Researcher: The target is a putative inner membrane protein from Salmonella enterica.
Target sequence: MLSLTPDALNLSGNDFFKFWVSGNQRDKLRAGVYLLGVEDATENKLWCGYALFKTLTLNELVYVSLKNKTNEELSSRAAELIINKLIEYPCNI
Starting binder: NEEELSFENEEEFEDFIFLLYDGFKAILFAREYVESNGIKFTKEEFEKIIKRTLSRIAEEYSQFSSDLLDKALKILLKIFDKIFKKQ

Predicted starting complex, target first:
Amino acid sequence: MLSLTPDALNLSGNDFFKFWVSGNQRDKLRAGVYLLGVEDATENKLWCGYALFKTLTLNELVYVSLKNKTNEELSSRAAELIINKLIEYPCNI
Amino acid sequence: NEEELSFENEEEFEDFIFLLYDGFKAILFAREYVESNGIKFTKEEFEKIIKRTLSRIAEEYSQFSSDLLDKALKILLKIFDKIFKKQ
């Protein structure tokens, strides 16, 4: 059991990013499920970019966004940080 | 991918389902943003998103057979159905 795993509803950007870049496959899968779920739940509702980006390219843009943030900036909820990047690609042109 | 996920016992499969369930709770959090924009987020939408996300996870991580995906999907949908009934 992952004793350091908080409720997914409150997962911080710091913890999410640690899971995402981890050498542990289960941590990577958890982060991947989280990320793709947020993308799929919000696409064509809050942002539009599927026609502009393949999944890998979109995930790389999110990765670079989070990698460049300070620990303080990453203290927010991971889903919030992800969505804030995705909405840079609005549905109207 | 060459190698598919297999489980030695039911405990390993249950741990896998818990990992997916815990991660998919992120969809519930994303719902707050979607609904704040006036967009309805139905049970059918949850089902669509889970199916799509499982397919993309299988492509990205190359660990899921179609049989494993079907089994995981059925279980996850049952769990989330109970959550929707509580609302």
């Amino acid at each position: 059991m992952l004793s350091l795993t908080p409720d997914a509803l409150n997962l911080s950007g710091n913890d999410f990013f640690k899971f995402w870049v981890s050498g542990n496959q289960r941590d990577k899968l958890r982060a991947g499920v989280y990320l793709l779920g947020v993308e799929d739940a919000t696409e064509n509702k809050l942002w539009c970019g599927y026609a502009l980006f393949k999944t890998l390219t979109l995930n790389e843009l999110v990765y670079v966004s989070l990698k460049n943030k300070t620990n303080e900036e990453l203290s927010s909820r991971a889903a919030e940080l992800i969505i804030n990047k995705l909405i840079e690609y609005p549905c109207n042109i | 991918n060459e190698e598919e996920l297999s489980f030695e016992n039911e405990e390993e499969f249950e741990d896998f389902i818990f990992l997916l369930y815990d991660g998919f709770k992120a969809i519930l959090f994303a719902r707050e943003y979607v609904e704040s924009n006036g967009i309805k987020f139905t049970k059918e939408e949850f089902e669509k998103i889970i199916k799509r996300t499982l397919s993309r996870i299988a492509e990205e991580y190359s660990q899921f057979s179609s049989d494993l995906l079907d089994k995981a999907l059925k279980i996850l949908l049952k769990i989330f159905d109970k959550i929707f009934k509580k609302q």
The structures are computed, and so is the direction of every binding change; no measurement has confirmed either. The first variant is D22I + G23F + K25M + Y33R, all on the binder's helix 1. What do the old residues touch, and what happens?

Modeller: In the parent, D22 forms a salt bridge with the target's R30, G23 and K25 make only slight contact, and Y33 hydrogen-bonds to the target's E80 and packs against I83. The variant is predicted to bind about as tightly, so the parent stays. I22 and F23 now pack on the target's V33, M25 packs on L9, and R33 forms a salt bridge with E80. Perhaps the new greasy contact is offset by losing D22's charge pair.

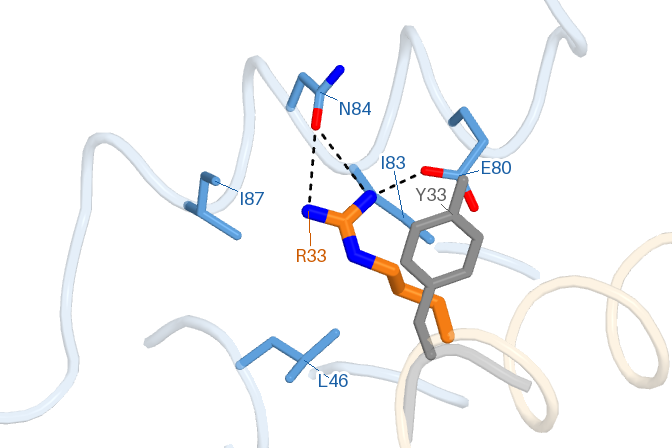
Y33R on the binder, with the old side chain gray, the new one orange and the target's L46, E80, I83, N84 and I87 blue. Only one of the repeated predictions is pictured each time, with dashes for its possible hydrogen bonds; the description keeps to bonds found in a majority of the models.

Researcher: Next, R52K + I57T + Y61T + I79M. In the parent, R52 on helix 2 pairs with the target's D40 and E43, I57 packs on V33, and Y61, in a loop, packs on L29. I79, on helix 3, has no steady contact.

Modeller: This variant is predicted to bind more tightly and becomes the parent. K52 keeps both salt bridges, T57 still packs on V33, T61 only grazes L29, and M79 remains without steady contact. Binder residues L20 and T53 gain contact with the target's L29 and G37. These small changes don't clearly explain the gain.

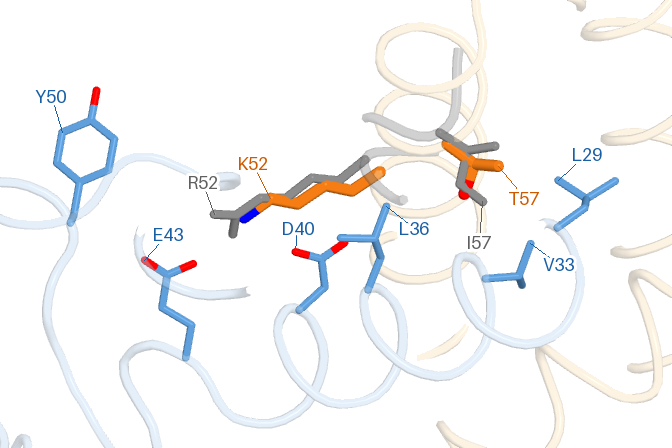
R52K and I57T on the binder, near the target's L29, V33, L36, D40, E43 and Y50.

Researcher: Back to helix 1 with D22F + G23I + F29Y. D22 and G23 now make only slight contact around the target's R30, V33 and Y34, while F29 packs on L9 and R77.

Modeller: Tighter binding is predicted again, and all three swaps carry forward. F22 packs among the target's L11, F19, R30 and Y34, I23 packs on V33, and Y29 sits against R77 and A79. The binder's E14 and D15 also gain salt bridges, both with R26 and D15 with R30 too. A likely reason is that large nonpolar side chains now fill a spot where D22 and G23 did little.

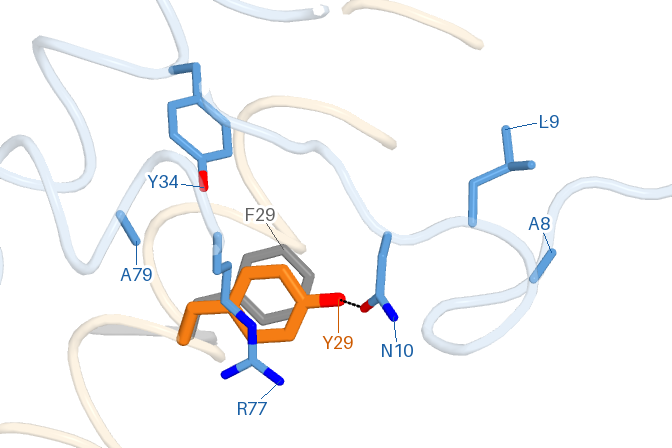
F29Y on the binder, near the target's A8, L9, N10, Y34, R77 and A79.

Researcher: What about L19V + I23E + R56L? L19 and I23 pack on the target's V33. On helix 2, R56 packs on L36 and forms salt bridges with E39 and D40.

Modeller: The variant is predicted to bind more weakly, so the parent stands. V19 and E23 still reach V33, and L56 still packs on L36, but the whole pose shifts. Leucine has no charge to pair with E39 and D40, which probably contributes, though the three swaps can't be separated.

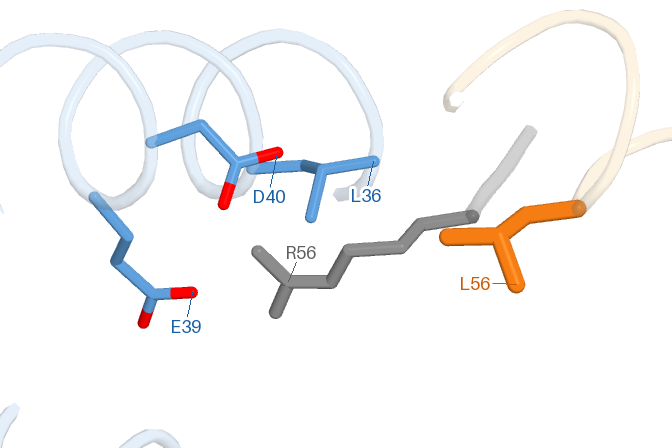
R56L on the binder, near the target's L36, E39 and D40.

Researcher: Then D15E + Y29F + M79K. D15 pairs with the target's R26 and R30, Y29 packs on R77 and A79, and M79 touches nothing steadily.

Modeller: Binding is predicted to weaken, and the parent is kept. E15 retains both salt bridges, F29 packs on Y34 and R77, and K79 finds no partner. Elsewhere, the binder's E14 loses its salt bridge with R26 and F64 leaves L29, while L19 and Y21 gain contacts. That mixed picture doesn't settle the cause.

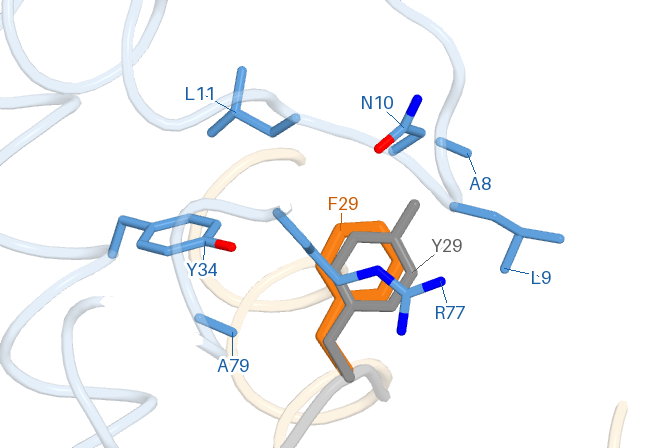
Y29F on the binder, near the target's A8, L9, N10, L11, Y34, R77 and A79.

Researcher: Consider A30Y + R56K + T61I. A30, on helix 1, lies close to the target's V38, A41, T42 and I83 without packing firmly. R56 has the contacts described before, and T61 packs on L29.

Modeller: This one is predicted to bind much more weakly, and the parent remains. The model can't place the complex reliably, so there are no new contacts to read. Tyrosine may be too bulky where alanine sat, but that is only a guess among three swaps.

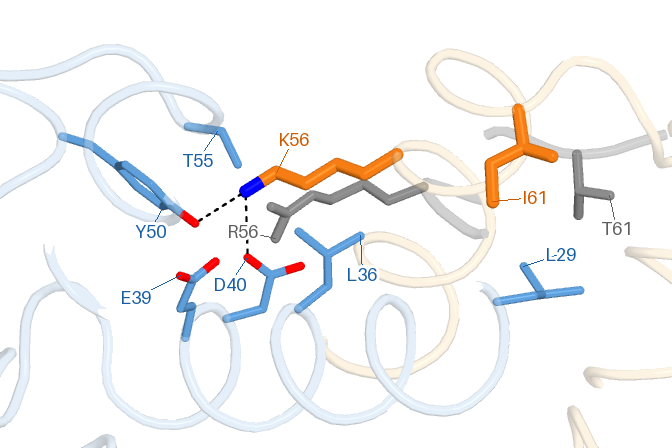
R56K and T61I on the binder, near the target's L29, L36, E39, D40, Y50 and T55.

Researcher: Now F18D + A26F + L28H, all on helix 1. F18 packs on the target's R30, A26 on Y34 and G37, and L28 just grazes P6.

Modeller: The prediction is weaker binding, with no change of parent. D18 forms salt bridges with R26 and R30, F26 adds contact with V38, and H28 packs on L9. Yet the binder's D15 loses its salt bridge with R30, and K25 its hydrogen bond to the backbone of L9. One possibility is that D18 merely competes with D15 for the same arginine.

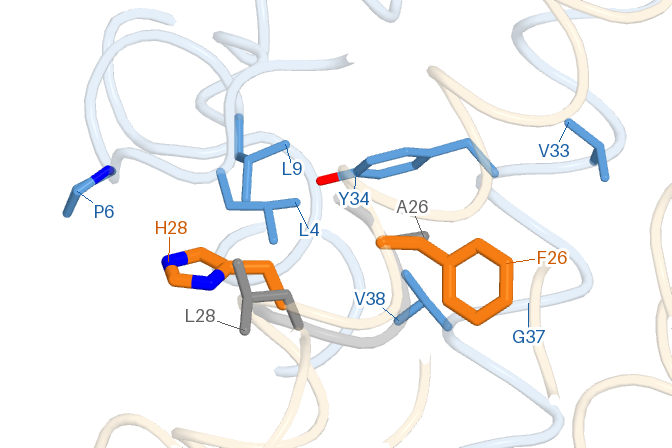
A26F and L28H on the binder, near the target's L4, P6, L9, V33, Y34, G37 and V38.

Researcher: And Y21H + F24L + R56Q? Y21 packs on the target's L9 and hydrogen-bonds to its backbone, F24 has no steady contact, and R56 still pairs with E39 and D40.

Modeller: Much weaker binding is predicted, so these swaps are dropped. H21 hardly meets L9, L24 gains nothing steady, and Q56 keeps L36 but neither salt bridge. Glutamine is neutral, so losing the charge pairs may matter, alongside the weakened contact at 21.

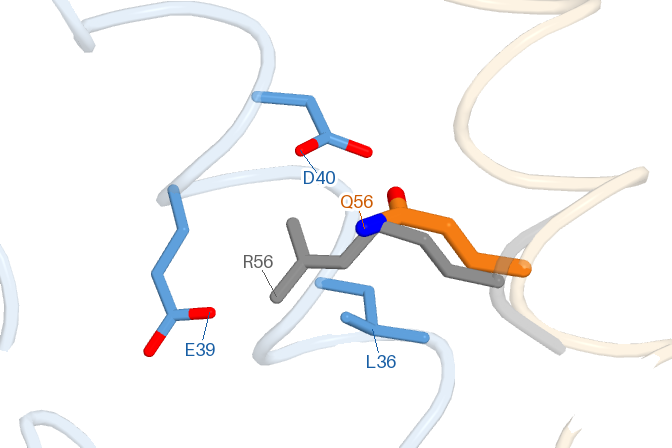
R56Q on the binder, near the target's L36, E39 and D40.

Researcher: A26F returns, this time with E32F + I49H. E32 on helix 1 forms a salt bridge with the target's R77, and I49 on helix 2 packs on D40 and A41.

Modeller: The variant is predicted to bind much more weakly, and the parent holds. No dependable pose emerges, so the contacts can't say which swap is to blame. Phenylalanine at 32 does give up the negative charge that paired with R77, a plausible part of the loss.

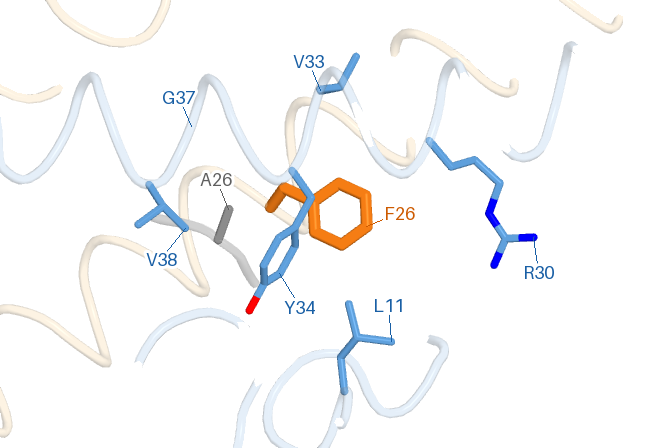
A26F on the binder, near the target's L11, R30, V33, Y34, G37 and V38.

Researcher: Try E11D + Y29E + T53R. E11 pairs with the target's R26, Y29 packs on R77 and A79, and T53 on helix 2 packs on L36 and G37 and hydrogen-bonds to D40.

Modeller: It is expected to bind about as tightly as the parent, which is retained. D11 keeps its salt bridge, E29 hydrogen-bonds to Y34, and R53 forms a salt bridge with D40. Against that, the binder's E14 loses R26 and K52 loses E43. The gained and lost charge pairs may roughly cancel.

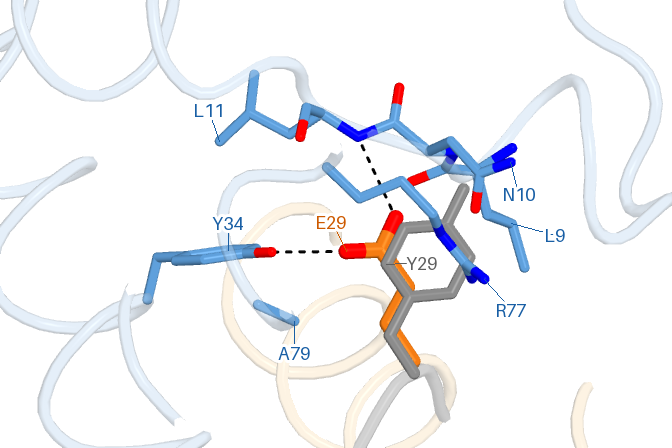
Y29E on the binder, near the target's L9, N10, L11, Y34, R77 and A79.

Researcher: Next come F22R + E45P + I49R. F22 packs on the target's L11, F19, R30 and Y34, E45 on helix 2 lies near K45, and I49 packs on D40 and A41.

Modeller: Binding is predicted to be much weaker, and the parent is unchanged. Again the pose can't be trusted, so new contacts are unknown. R22 would bring positive charge towards R30, and proline tends to disrupt a helix; either could contribute.

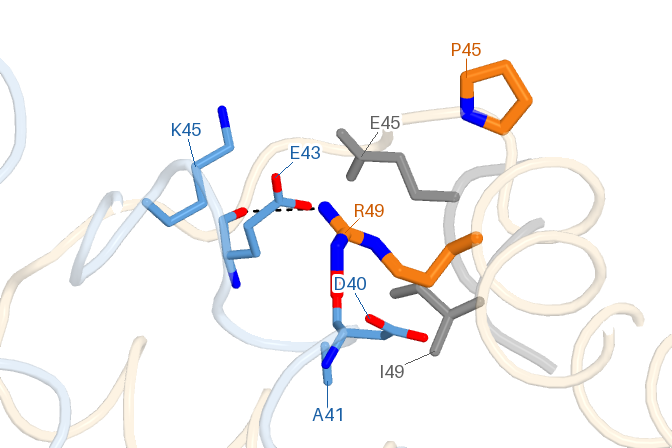
E45P and I49R on the binder, near the target's D40, A41, E43 and K45.

Researcher: How about K25D + Y29I + Y33K? K25 packs on the target's L9 and hydrogen-bonds to the backbone of P6 and L9. Y29 packs on R77 and A79, and Y33 on E80 and I83, with a hydrogen bond to N84.

Modeller: This variant is predicted to bind more tightly and is the new parent. D25 hydrogen-bonds to the backbone of L9, N10 and L11, I29 keeps its predecessor's contacts, and K33 forms a salt bridge with E80 despite lying near the like-charged R77. The new charge pair at 33 and the bonds at 25 plausibly help, but their shares are unknown.

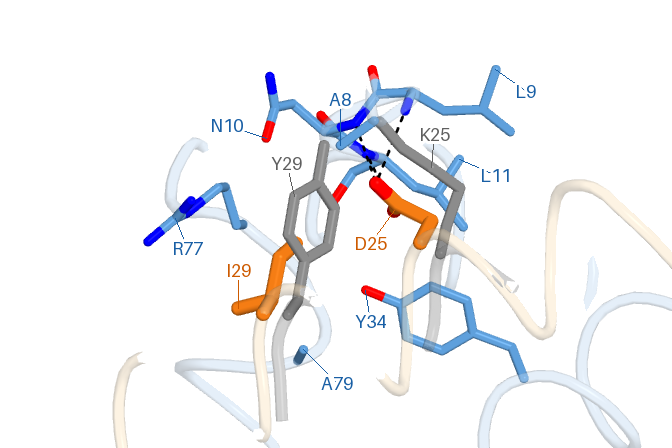
K25D and Y29I on the binder, near the target's A8, L9, N10, L11, Y34, R77 and A79.

Researcher: From that parent, E11Q + D25A + I29Y. E11 pairs with the target's R26, D25 has its backbone hydrogen bonds, and I29 packs on R77 and A79.

Modeller: Weaker binding is predicted, and the parent stays in place. Q11 only brushes R26, and A25 keeps L9 but no hydrogen bonds. Y29 actually gains contact with E80 and I83. The likely cost is polar: alanine can't replace aspartate's side-chain bonds, and glutamine lacks glutamate's charge.

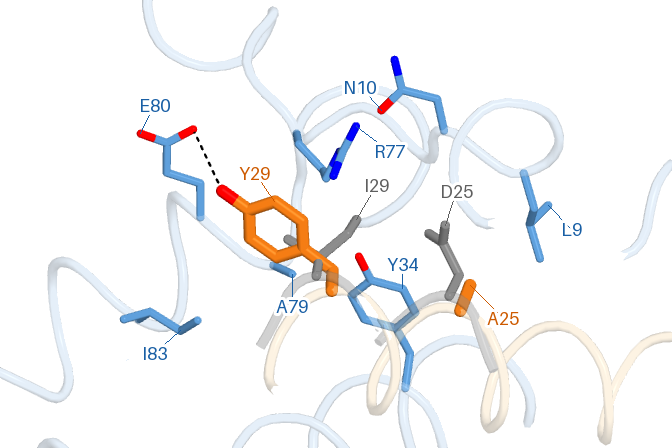
D25A and I29Y on the binder, near the target's L9, N10, Y34, R77, A79, E80 and I83.

Researcher: What of F18P + Y21W + A26M + N37Y? F18 packs on the target's R30, and A26 on Y34 and G37. Y21 packs on L4 and L9 and hydrogen-bonds to the backbone of S3 and T5, while N37, at the far end of helix 1, packs on L46.

Modeller: It is predicted to bind much more weakly, so none of the four is kept. P18, M26 and Y37 hold their old contacts, and M26 adds V38. W21 merely skims L2 and L9, without the hydrogen bonds. Proline within a helix and the loss at 21 are both reasonable suspects.

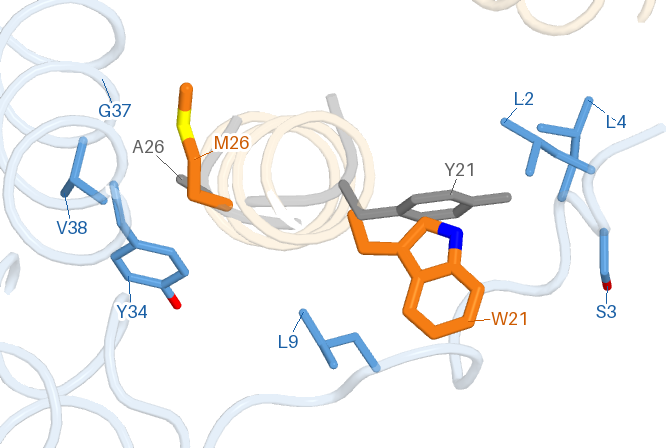
Y21W and A26M on the binder, near the target's L2, S3, L4, L9, Y34, G37 and V38.

Researcher: And F18E + Y21R + F22M + T53E? These replace the same contacts at 18 and 21, F22's packing on the target's L9, L11, F19, R30 and Y34, and T53's contacts with L36, G37 and D40.

Modeller: Binding is again predicted to be much weaker, and the parent survives. E18 and R21 make only glancing contact, M22 keeps just R30 and Y34, and E53 sits near the like-charged D40. The pose shifts too, and the binder's E14 loses its salt bridges with R26 and R30. Repulsion at D40 may add to the lost packing.

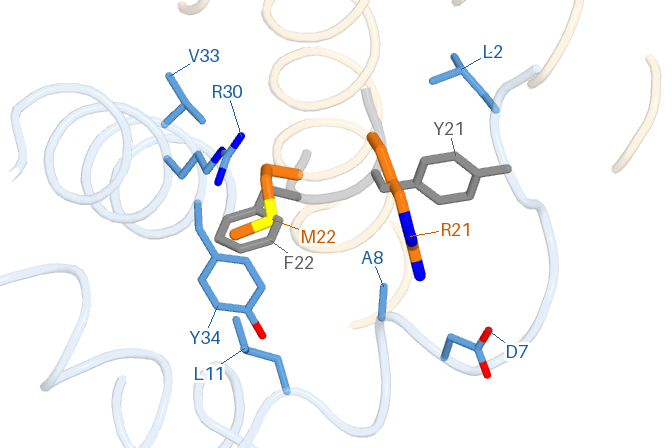
Y21R and F22M on the binder, near the target's L2, D7, A8, L11, R30, V33 and Y34.

Researcher: Then I27Q + I29Y + Q63E. I27 on helix 1 packs on the target's G37 and A41, I29 on R77 and A79, and Q63, in a loop, grazes L29.

Modeller: Predicted binding is about the same, so the parent isn't replaced. Q27 gives up A41 but hydrogen-bonds to the backbone of G37. Y29 adds E80 and I83, E63 still only grazes L29, and the binder's E32 loses its salt bridge with R77. Gains and losses seem to balance.

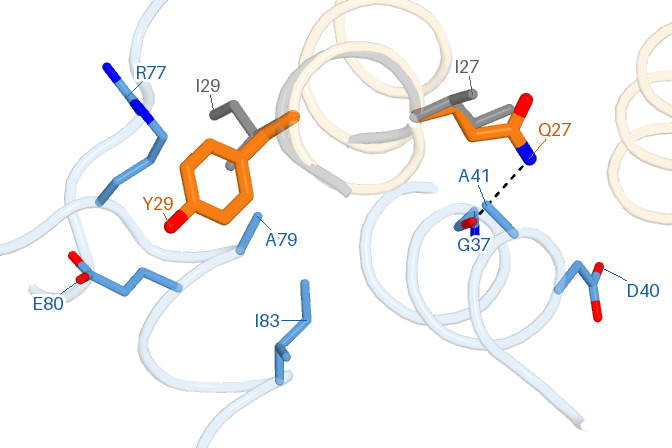
I27Q and I29Y on the binder, near the target's G37, D40, A41, R77, A79, E80 and I83.

Researcher: Now E11V + F41M + K52L + T57S. E11 pairs with the target's R26 and K52 with D40 and E43. F41, in a loop, packs on A41 and K45, and T57 packs on V33.

Modeller: The variant is predicted to bind more weakly, and the parent stays. V11 and L52 still touch R26 and D40 but can't form salt bridges, M41 loses A41, and S57 barely reaches V33. Removing charge at both 11 and 52 probably hurts, although the smaller losses may share the blame.

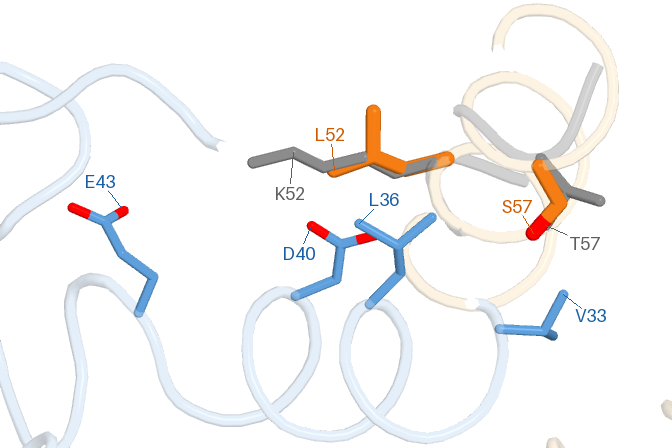
K52L and T57S on the binder, near the target's V33, L36, D40 and E43.

Researcher: Which design is the best overall, and how does it compare with the start?

Modeller: The best is the parent that came from K25D + Y29I + Y33K. It is predicted to bind much more tightly than the starting design.
Final binder: NEEELSFENEEEFEDFIFLLYFIFDAILIAREKVESNGIKFTKEEFEKIIKKTLSRTAEETSQFSSDLLDKALKILLKMFDKIFKKQ

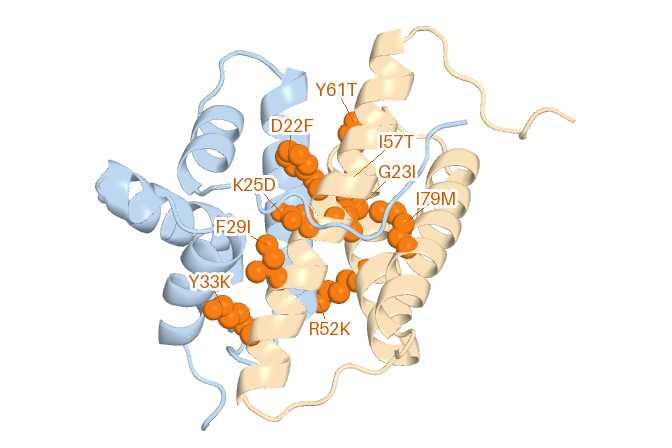
The whole final complex, with the target pale blue, the binder pale orange and the side chains that differ from the start shown as orange spheres.

Researcher: So what does this target want from a binder?

Modeller: The predictions favor matching its charges around a nonpolar core. The target's R26 and R30 call for acids, supplied by binder residues E11, E14 and D15. Its E39, D40 and E43 suit positive side chains at 52 and 56. Every replacement of R56, even by lysine, came in a weaker variant, though never alone. E32 serves R77, and K33 serves E80.

Between those charges, F22 and I23 fill the patch around the target's L11, F19, V33 and Y34, while I49 packs on D40 and A41. F18 and Y21 look worth keeping, since each replacement tried there accompanied weaker predicted binding. D25 suits the exposed backbone near L9. Position 26 seems to prefer a small residue: phenylalanine and methionine gained contact in the poses that could be read, yet their variants were predicted to be weaker.

Position 29 is more forgiving, and T53R and I27Q each appeared in a variant that roughly held level. Things to avoid are acid beside D40, uncharged residues where salt bridges form, and proline in the helices. Because the swaps came in groups, these are leanings rather than proven rules for single residues.